Student: The target is an (S)-ureidoglycine aminohydrolase cupin domain-containing protein from Pseudomonadota.

Target sequence: MKTVIAFANSTAEPSTYRPAPERILAGDPVQTATLHFTSADGRFSAGTWAAERGTWRVVFTESEFCHLLEGVIVVTDEAGTRTTFRAGDAFVSPAGFTGTWEIVEPARKLFAFYEVPSAPDHP

Starting antibody Fv: VH: EVQLVQSGAEVKKPGSSVKVSCKASGYTLGDYFLSWVRQAPGQGLEWMGVILAKHLFPNYAQKFQGRVTITADESTSTAYMELSSLRSEDTAVYYCARGFGLKGYYLAFWGQGTLVTVSS VL: NFMLTQPHSVSESPGKTVTISCTRSSGTGFLFLVQWYQQRPGSAPTTVIYENDKRPSGVPDRFSGSIDSSSNSASLTISGLKTEDEADYYCQSDDRITQTLVFGGGTKLTVL

Co-folded model of the target and the binder:
């Protein structure tokens, strides 16, 4: 029997981490993430995330939906285009996105991502 | 056909460095994650790190942080793994292995391996 | 990082079925997108299962994989065992938060 998962009632444990040192450009962007739900096949996950001030290089291997609840995030793409997101904003970081994330004000967001199945390998 | 051809076996003294090459053919090196994995004699597989060449910044396993450098040269389609401050425990077969698409977690293609022997 | 635990060895007779388990350490999150590699002595590993249950081209359909979220484990099942299946088998997954790869300790399969 399946039921809904309310994040407010979730008992999932948070994880605290930092980007790899080589990827950090400024600050100490300590991150905390909680996966409140992961599908049985592992492809779909949803949860909450928070980060302290800092800037680091990112590579997204999965498309990620983001809904910013608090703070200010500036995302810079490979062409140097800067996009600022504030509380209430939503965006998608598509698979293959490469650039930087800057946490200008400590941030908290909802997120979900989906891992697209690989095509069959053809040796 | 995707192929990863590694440099030949090496014998090294403790305290020195080794640089193993991995020449890629059949694909564009910068478009895929390329991992390095080692295997000490009689032991299991151990992931060392990964690079996606177009990003210039590798990600290393914590155990090797500070001793390993993974690089790539797209003009020659060749990736490199350099391990410094070698110890006898670093004696192993070293493999390069390529991901699939943007899937760095799936090591779809493997090089033939390079035996590095660190003799005391 | 988390650990993946496999039995050190398993054995079974030709024609029979064997299952090799791979369990993610408790309290470290859920196991996802598990790969299985076969390694014969003196050879590089080759993939027999990727993304939990998919087979690369050329891998016989007697190889199958599954994942069980409730026990935080994965299984490689080999039916119709052949003597050439005798090899070491490694499970592997990733830590999505740190973007690192983790291998199980390996299982030696003996076909008697």

Tutor: All structures and outcomes here are a model's predictions, plausible but unmeasured.

Student: Take H:Lys103→Thr and L:Glu51→Gln, numbering each chain sequentially, with H: for heavy, L: for light and no prefix for the target. The lysine salt-bridges Glu115 and hydrogen-bonds to Val116's backbone; the glutamate salt-bridges Arg43 and hydrogen-bonds to Ser118. How should this candidate rank against the parent, our best design so far?

Tutor: Below it in predicted binding. No reliable pose emerges, but both swaps remove a charge that complements the target, which may explain the drop.

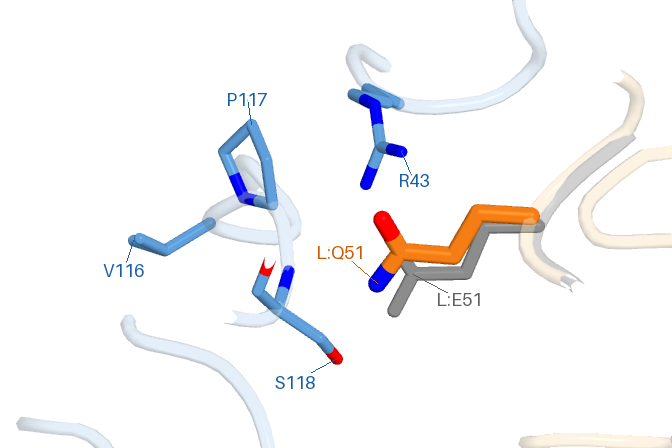
L:Glu51→Gln, overlaid on the parent's pose near Arg43 and Ser118, with the old side chain gray, the new orange and target residues blue. Only one of the repeated predictions is pictured each time, with dashes for its possible hydrogen bonds; the text follows the consensus of the predictions, so the two can differ.

Student: H:Phe57 rests against Arg57, and H:Tyr105 touches and hydrogen-bonds to Glu115. With H:Phe57→Tyr and H:Tyr105→Ser, does the binder become less sticky?

Tutor: No, it is predicted to be about equally sticky, so the parent stays. H:Tyr57 adds contacts with Arg23 and Val59, while the short serine loses Glu115 and L:Leu33 slips off Arg43 and Glu115. Gains and losses may cancel.

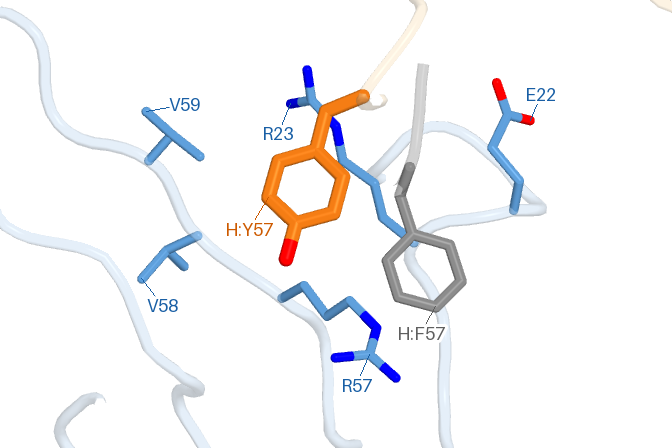
H:Phe57→Tyr beside Arg23, Arg57 and Val59.

Student: H:Lys103→Val replaces the partner of Glu115 and Val116, and L:Ser57→Arg replaces a residue that grazes Asp121. Is binding up, down or flat?

Tutor: Down, the model predicts, with no trustworthy pose. Valine cannot form a salt bridge, so losing the lysine is again a plausible cause.

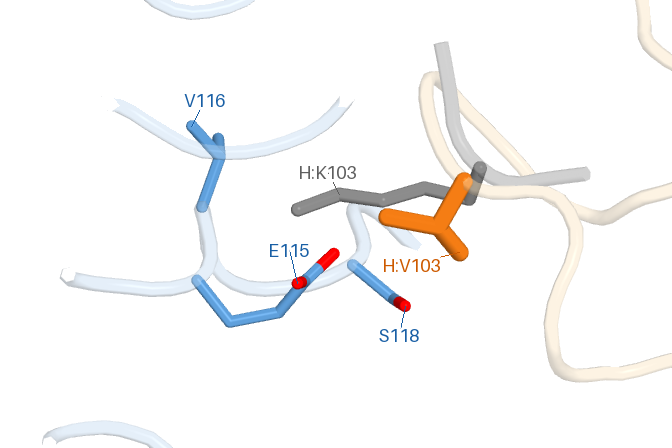
H:Lys103→Val near Glu115 and Val116.

Student: Which way does binding move with H:Phe57→Asp and L:Phe30→Asp? The first ring lies against Arg57, and the second brushes Thr38.

Tutor: Downward: predicted binding deteriorates. The new contacts are uncertain. Aspartate might seem suited to a nearby arginine, but it offers less packing surface than a ring and is costly to strip of water.

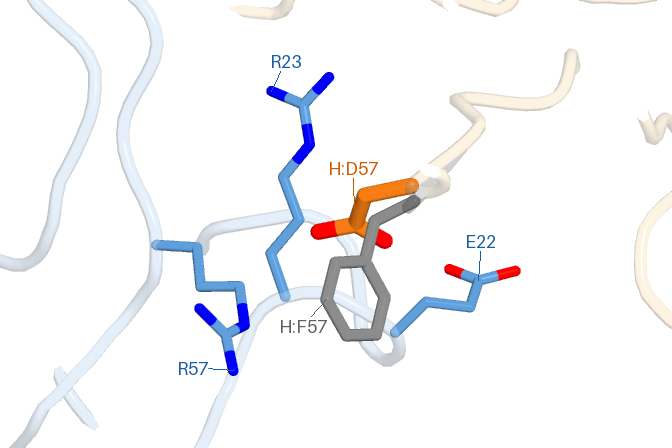
H:Phe57→Asp, overlaid on the parent's pose near Glu22, Arg23 and Arg57.

Student: Where do H:Pro58→Thr and L:Glu51→Ala place a candidate? The proline just reaches Arg23, while the glutamate holds Arg43 and Ser118.

Tutor: Below the parent in computed binding, and without a dependable pose. Alanine cannot reproduce the glutamate's polar bonds, which may be the cost, though the threonine could contribute.

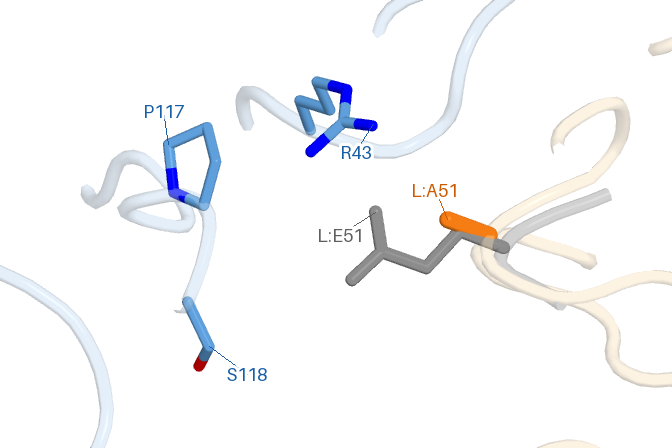
L:Glu51→Ala near Arg43 and Ser118.

Student: L:Leu33 lies against Arg43 and Glu115. Does L:Leu33→Lys, with L:Glu51→Trp removing the bridge to Arg43, make the binder less sticky?

Tutor: No, modelled stickiness is about the same, and the parent stays. The lysine salt-bridges Glu115, while the tryptophan covers Glu115 through Pro117 and hydrogen-bonds to Asp41's backbone. New contacts can apparently offset losing the glutamate.

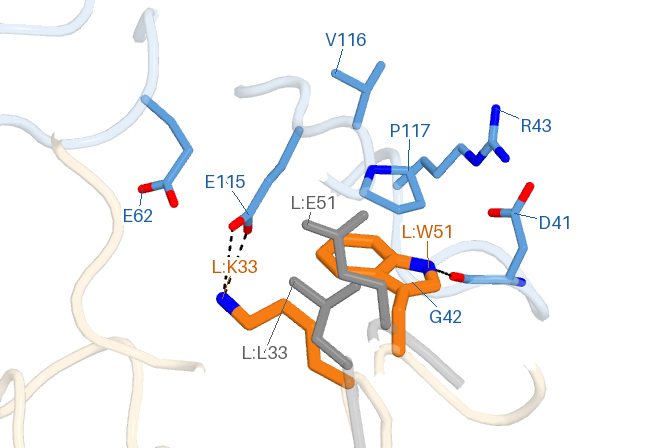
L:Glu51→Trp and L:Leu33→Lys among Asp41, Arg43, Glu115 and Pro117.

Student: H:Phe57 touches Arg57, and L:Asn52 hydrogen-bonds to Asp41's backbone. Up, down or flat after H:Phe57→Trp and L:Asn52→Lys?

Tutor: Down, by prediction, and the complex has no convincing pose. Lysine might forfeit that bond and bring positive charge near Arg43, but this pair cannot show which swap is responsible.

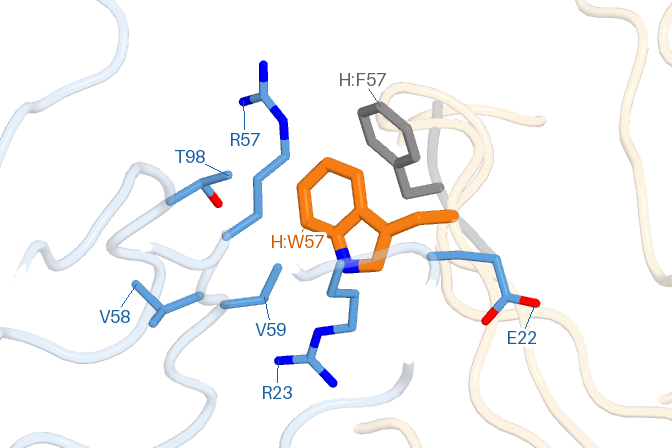
H:Phe57→Trp near Arg23, Arg57 and Val59.

Student: H:His55 touches Val59 and hydrogen-bonds to Thr98, while H:Asn59 skims Ala20 and Arg23. In which direction do H:His55→Ile and H:Asn59→Phe take binding?

Tutor: Downward: binding is expected to weaken. The geometry is unresolved, but isoleucine's side chain cannot hydrogen-bond to Thr98, and phenylalanine may crowd its neighbours.

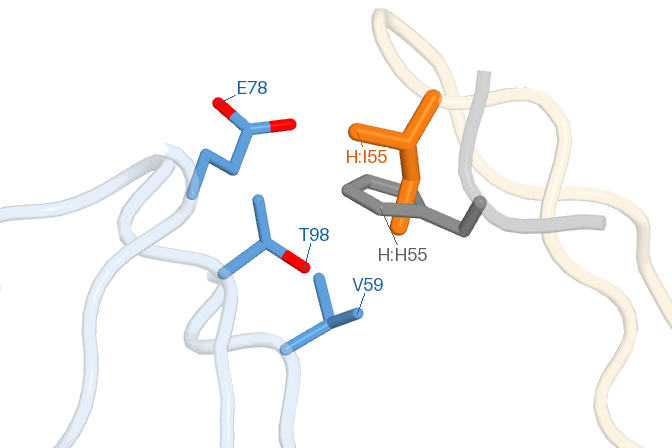
H:His55→Ile beside Val59, Glu78 and Thr98.

Student: How does H:Pro58→Ile with H:Phe100→Arg rank? The proline hardly meets Arg23, and the phenylalanine, in CDR-H3, lies against Ser118, Ala119 and Asp121.

Tutor: Far above the parent in predicted binding, so both swaps carry forward. The arginine hydrogen-bonds to the backbone of Ala119, Pro120 and His122; its long reach and hydrogen-bond donors probably suit the carbonyls of the target's tail. In CDR-H2, the isoleucine meets Glu22, while H:Leu52 gains Val59, H:His55 bonds to Glu78, and H:Leu56 takes over Arg57 from H:Phe57. Either swap could drive the gain.

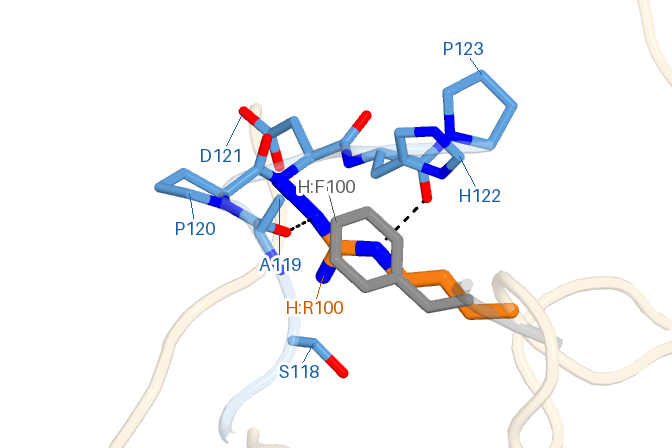
H:Phe100→Arg along Ser118 through Pro123.

Student: H:Phe57 now touches Arg23 and Val59, and L:Phe30 spans Leu35 through Thr38. Is the binder less sticky with H:Phe57→Tyr and L:Phe30→Gly?

Tutor: No, about equally sticky in the model, so neither is kept. Tyrosine preserves the same partners, whereas glycine only grazes Thr38. The contacts do not explain why losing that ring costs so little.

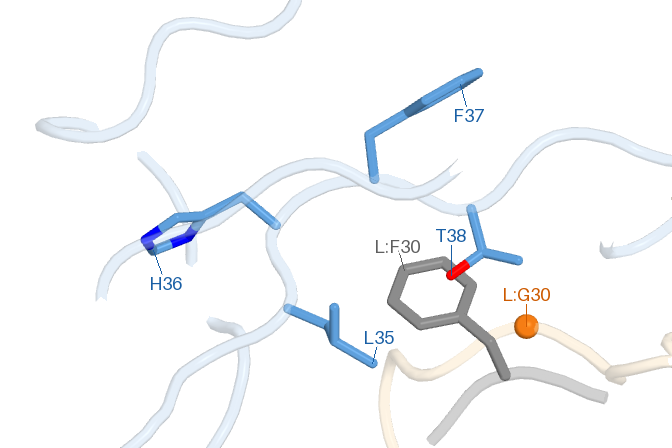
L:Phe30→Gly beside Leu35 through Thr38.

Student: Consider H:Leu56→Asp, H:Arg98→Met, H:Leu102→Phe and L:Leu33→Asn. The leucines touch Arg57, Gly96 and Arg43 respectively, and the arginine brushes Pro123. Up, down or flat?

Tutor: Far down in predicted binding, and the pose shifts. The aspartate only skims Arg23, methionine and asparagine find no stable partners, and phenylalanine lands on Arg43 and Glu115. H:Phe33 also loses Thr61, and H:Leu52 loses Val59. Making two packing leucines polar may unseat the binder, though no swap is isolated.

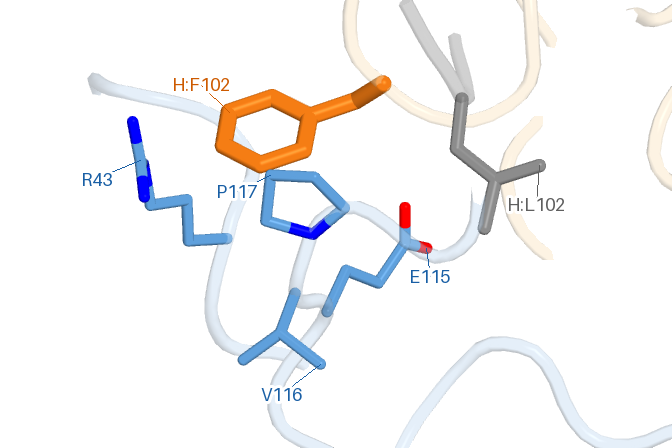
H:Leu102→Phe near Arg43 and Glu115, with the parent overlaid on the new pose.

Student: What direction does binding take with H:Phe57→Trp and L:Phe32→Ala? The heavy-chain ring contacts Arg23 and Val59, the light-chain ring Leu35 and Thr38.

Tutor: Upward: predicted binding improves, and this becomes the parent. Tryptophan keeps both partners and adds Val58, while alanine merely brushes Gly42. The broader ring may cover that strand better, or trimming CDR-L1 may ease the fit. Tryptophan's earlier poor showing could reflect the accompanying L:Asn52→Lys or the different parent.

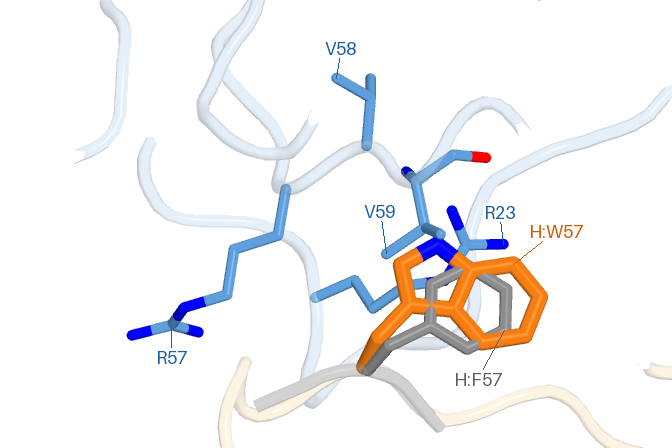
H:Phe57→Trp beside Arg23, Val58 and Val59.

Student: H:Leu56 rests on Arg57, and L:Glu51 still holds Arg43 and Ser118. How does H:Leu56→Arg with L:Glu51→Arg rank?

Tutor: Below the parent in modelled binding. H:Arg56 sits near Arg57, and L:Arg51 near Arg43. Repulsion between like charges probably outweighs L:Arg51's new salt bridge to Glu115 and its bond to Asp41's backbone.

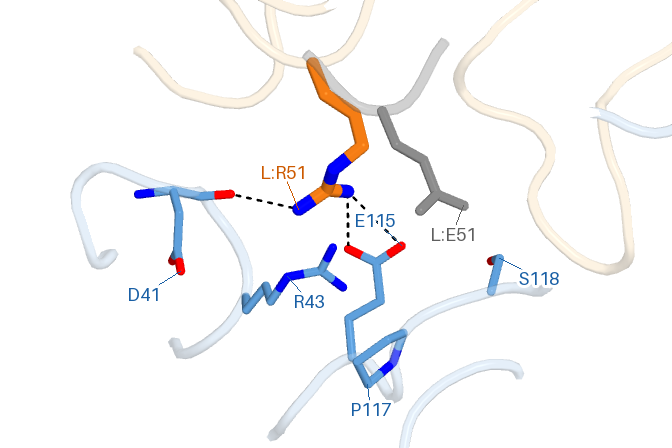
L:Glu51→Arg among Asp41, Arg43 and Glu115.

Student: L:Arg96 salt-bridges Glu62 and Glu115 and touches Phe113. Is the binder less sticky with L:Arg96→His, plus L:Glu51→Asn opposite Arg43 and Ser118?

Tutor: Yes, it is predicted to be less sticky. Histidine keeps Phe113 and hydrogen-bonds to Glu115, while asparagine touches Pro117 and bonds to Ser118's backbone. Both positions lose their salt bridges, and the neutral contacts seem insufficient to compensate.

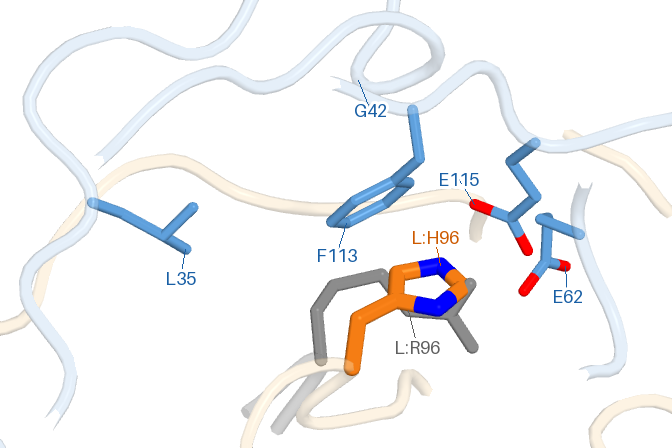
L:Arg96→His near Glu62, Phe113 and Glu115.

Student: Up, down or flat after H:Leu102→Phe, H:Tyr105→Asn, L:Pro56→Asn and L:Thr98→Ile? The leucine touches Gly96, the tyrosine Glu115 and the threonine Tyr17; the proline has no consistent partner.

Tutor: Up in predicted binding, and all four carry forward. Phenylalanine keeps Gly96 and adds Val59 and Thr61, unlike its placement in the earlier shifted pose. H:Asn105 hydrogen-bonds to Glu115, isoleucine lies against Tyr17, and L:Asn56 has no lasting contact. Fuller nonpolar packing and the polar bond plausibly help, but the credit cannot be divided.

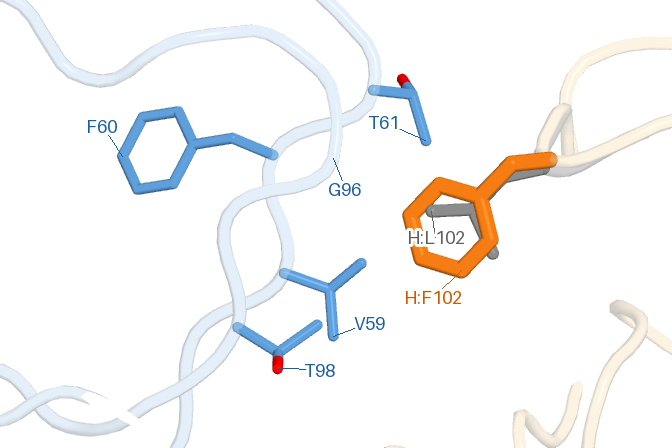
H:Leu102→Phe beside Val59, Thr61 and Gly96.

Student: H:Trp57 covers Arg23, Val58 and Val59, H:Ile58 touches Glu22, H:Asn105 bonds to Glu115, and L:Phe30 spans His36 through Thr38. Which way does binding go with H:Trp57→Tyr, H:Ile58→Thr, H:Asn105→Ser and L:Phe30→Gly?

Tutor: Downward: computed binding weakens. Threonine hydrogen-bonds to Glu22 and, through backbone, to Arg23, but tyrosine loses Val58, serine loses Glu115, and glycine scarcely reaches Thr38. Several modest losses may add up.

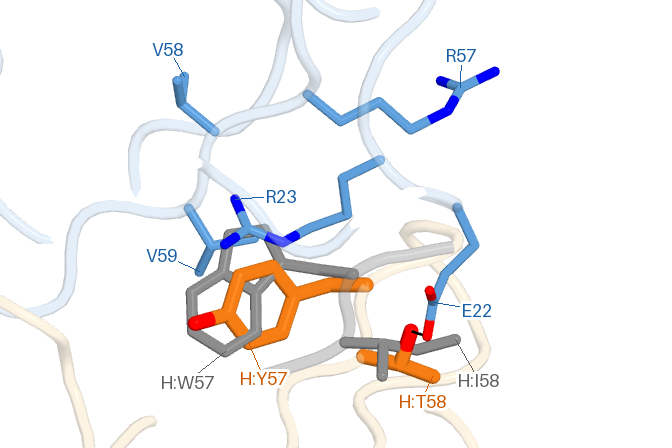
H:Trp57→Tyr and H:Ile58→Thr near Glu22, Arg23, Val58 and Val59.

Student: Which design is best overall?

Tutor: The one carrying H:Phe57→Trp, H:Pro58→Ile, H:Phe100→Arg, H:Leu102→Phe, H:Tyr105→Asn, L:Phe32→Ala, L:Pro56→Asn and L:Thr98→Ile. It is predicted to bind far better than the start, with a confidently modelled interface.

Its sequence: VH: EVQLVQSGAEVKKPGSSVKVSCKASGYTLGDYFLSWVRQAPGQGLEWMGVILAKHLWINYAQKFQGRVTITADESTSTAYMELSSLRSEDTAVYYCARGRGFKGNYLAFWGQGTLVTVSS VL: NFMLTQPHSVSESPGKTVTISCTRSSGTGFLALVQWYQQRPGSAPTTVIYENDKRNSGVPDRFSGSIDSSSNSASLTISGLKTEDEADYYCQSDDRIIQTLVFGGGTKLTVL

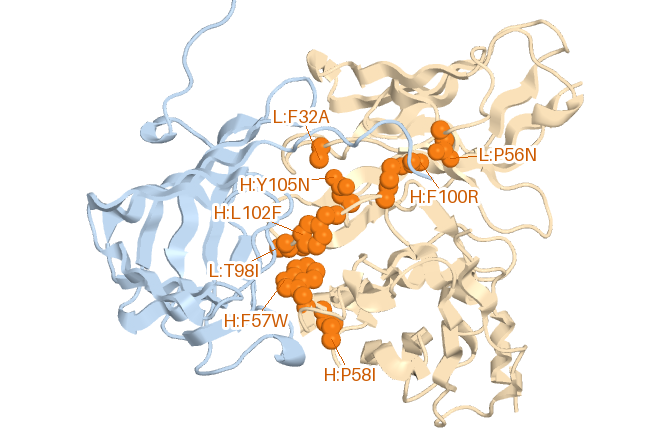
The final complex, with the target pale blue, the binder pale orange and side chains that differ from the start as orange spheres.

Student: What does this target want from a binder?

Tutor: The predictions favor matched charges: H:Lys103 and L:Arg96 facing Glu115, with L:Arg96 also reaching Glu62, and L:Glu51 facing Arg43. They favor hydrogen-bonding side chains at H:His55 for Glu78 and Thr98, H:Asn105 for Glu115 and L:Asn52 for Asp41's backbone, plus the long H:Arg100 along the tail at His122.

They also favor bulky nonpolar packing: H:Trp57 and H:Phe102 around Val59, H:Leu56 on Arg57, H:Ile58 on Glu22, and L:Ile97 and L:Ile98 on Tyr17. A small residue is acceptable at L:Ala32.

They disfavor adding positive charge beside Arg43 or Arg57, putting aspartate at the packing positions of CDR-H2, and giving up salt bridges without compensation. Since every candidate combines swaps, each single-position preference remains an inference.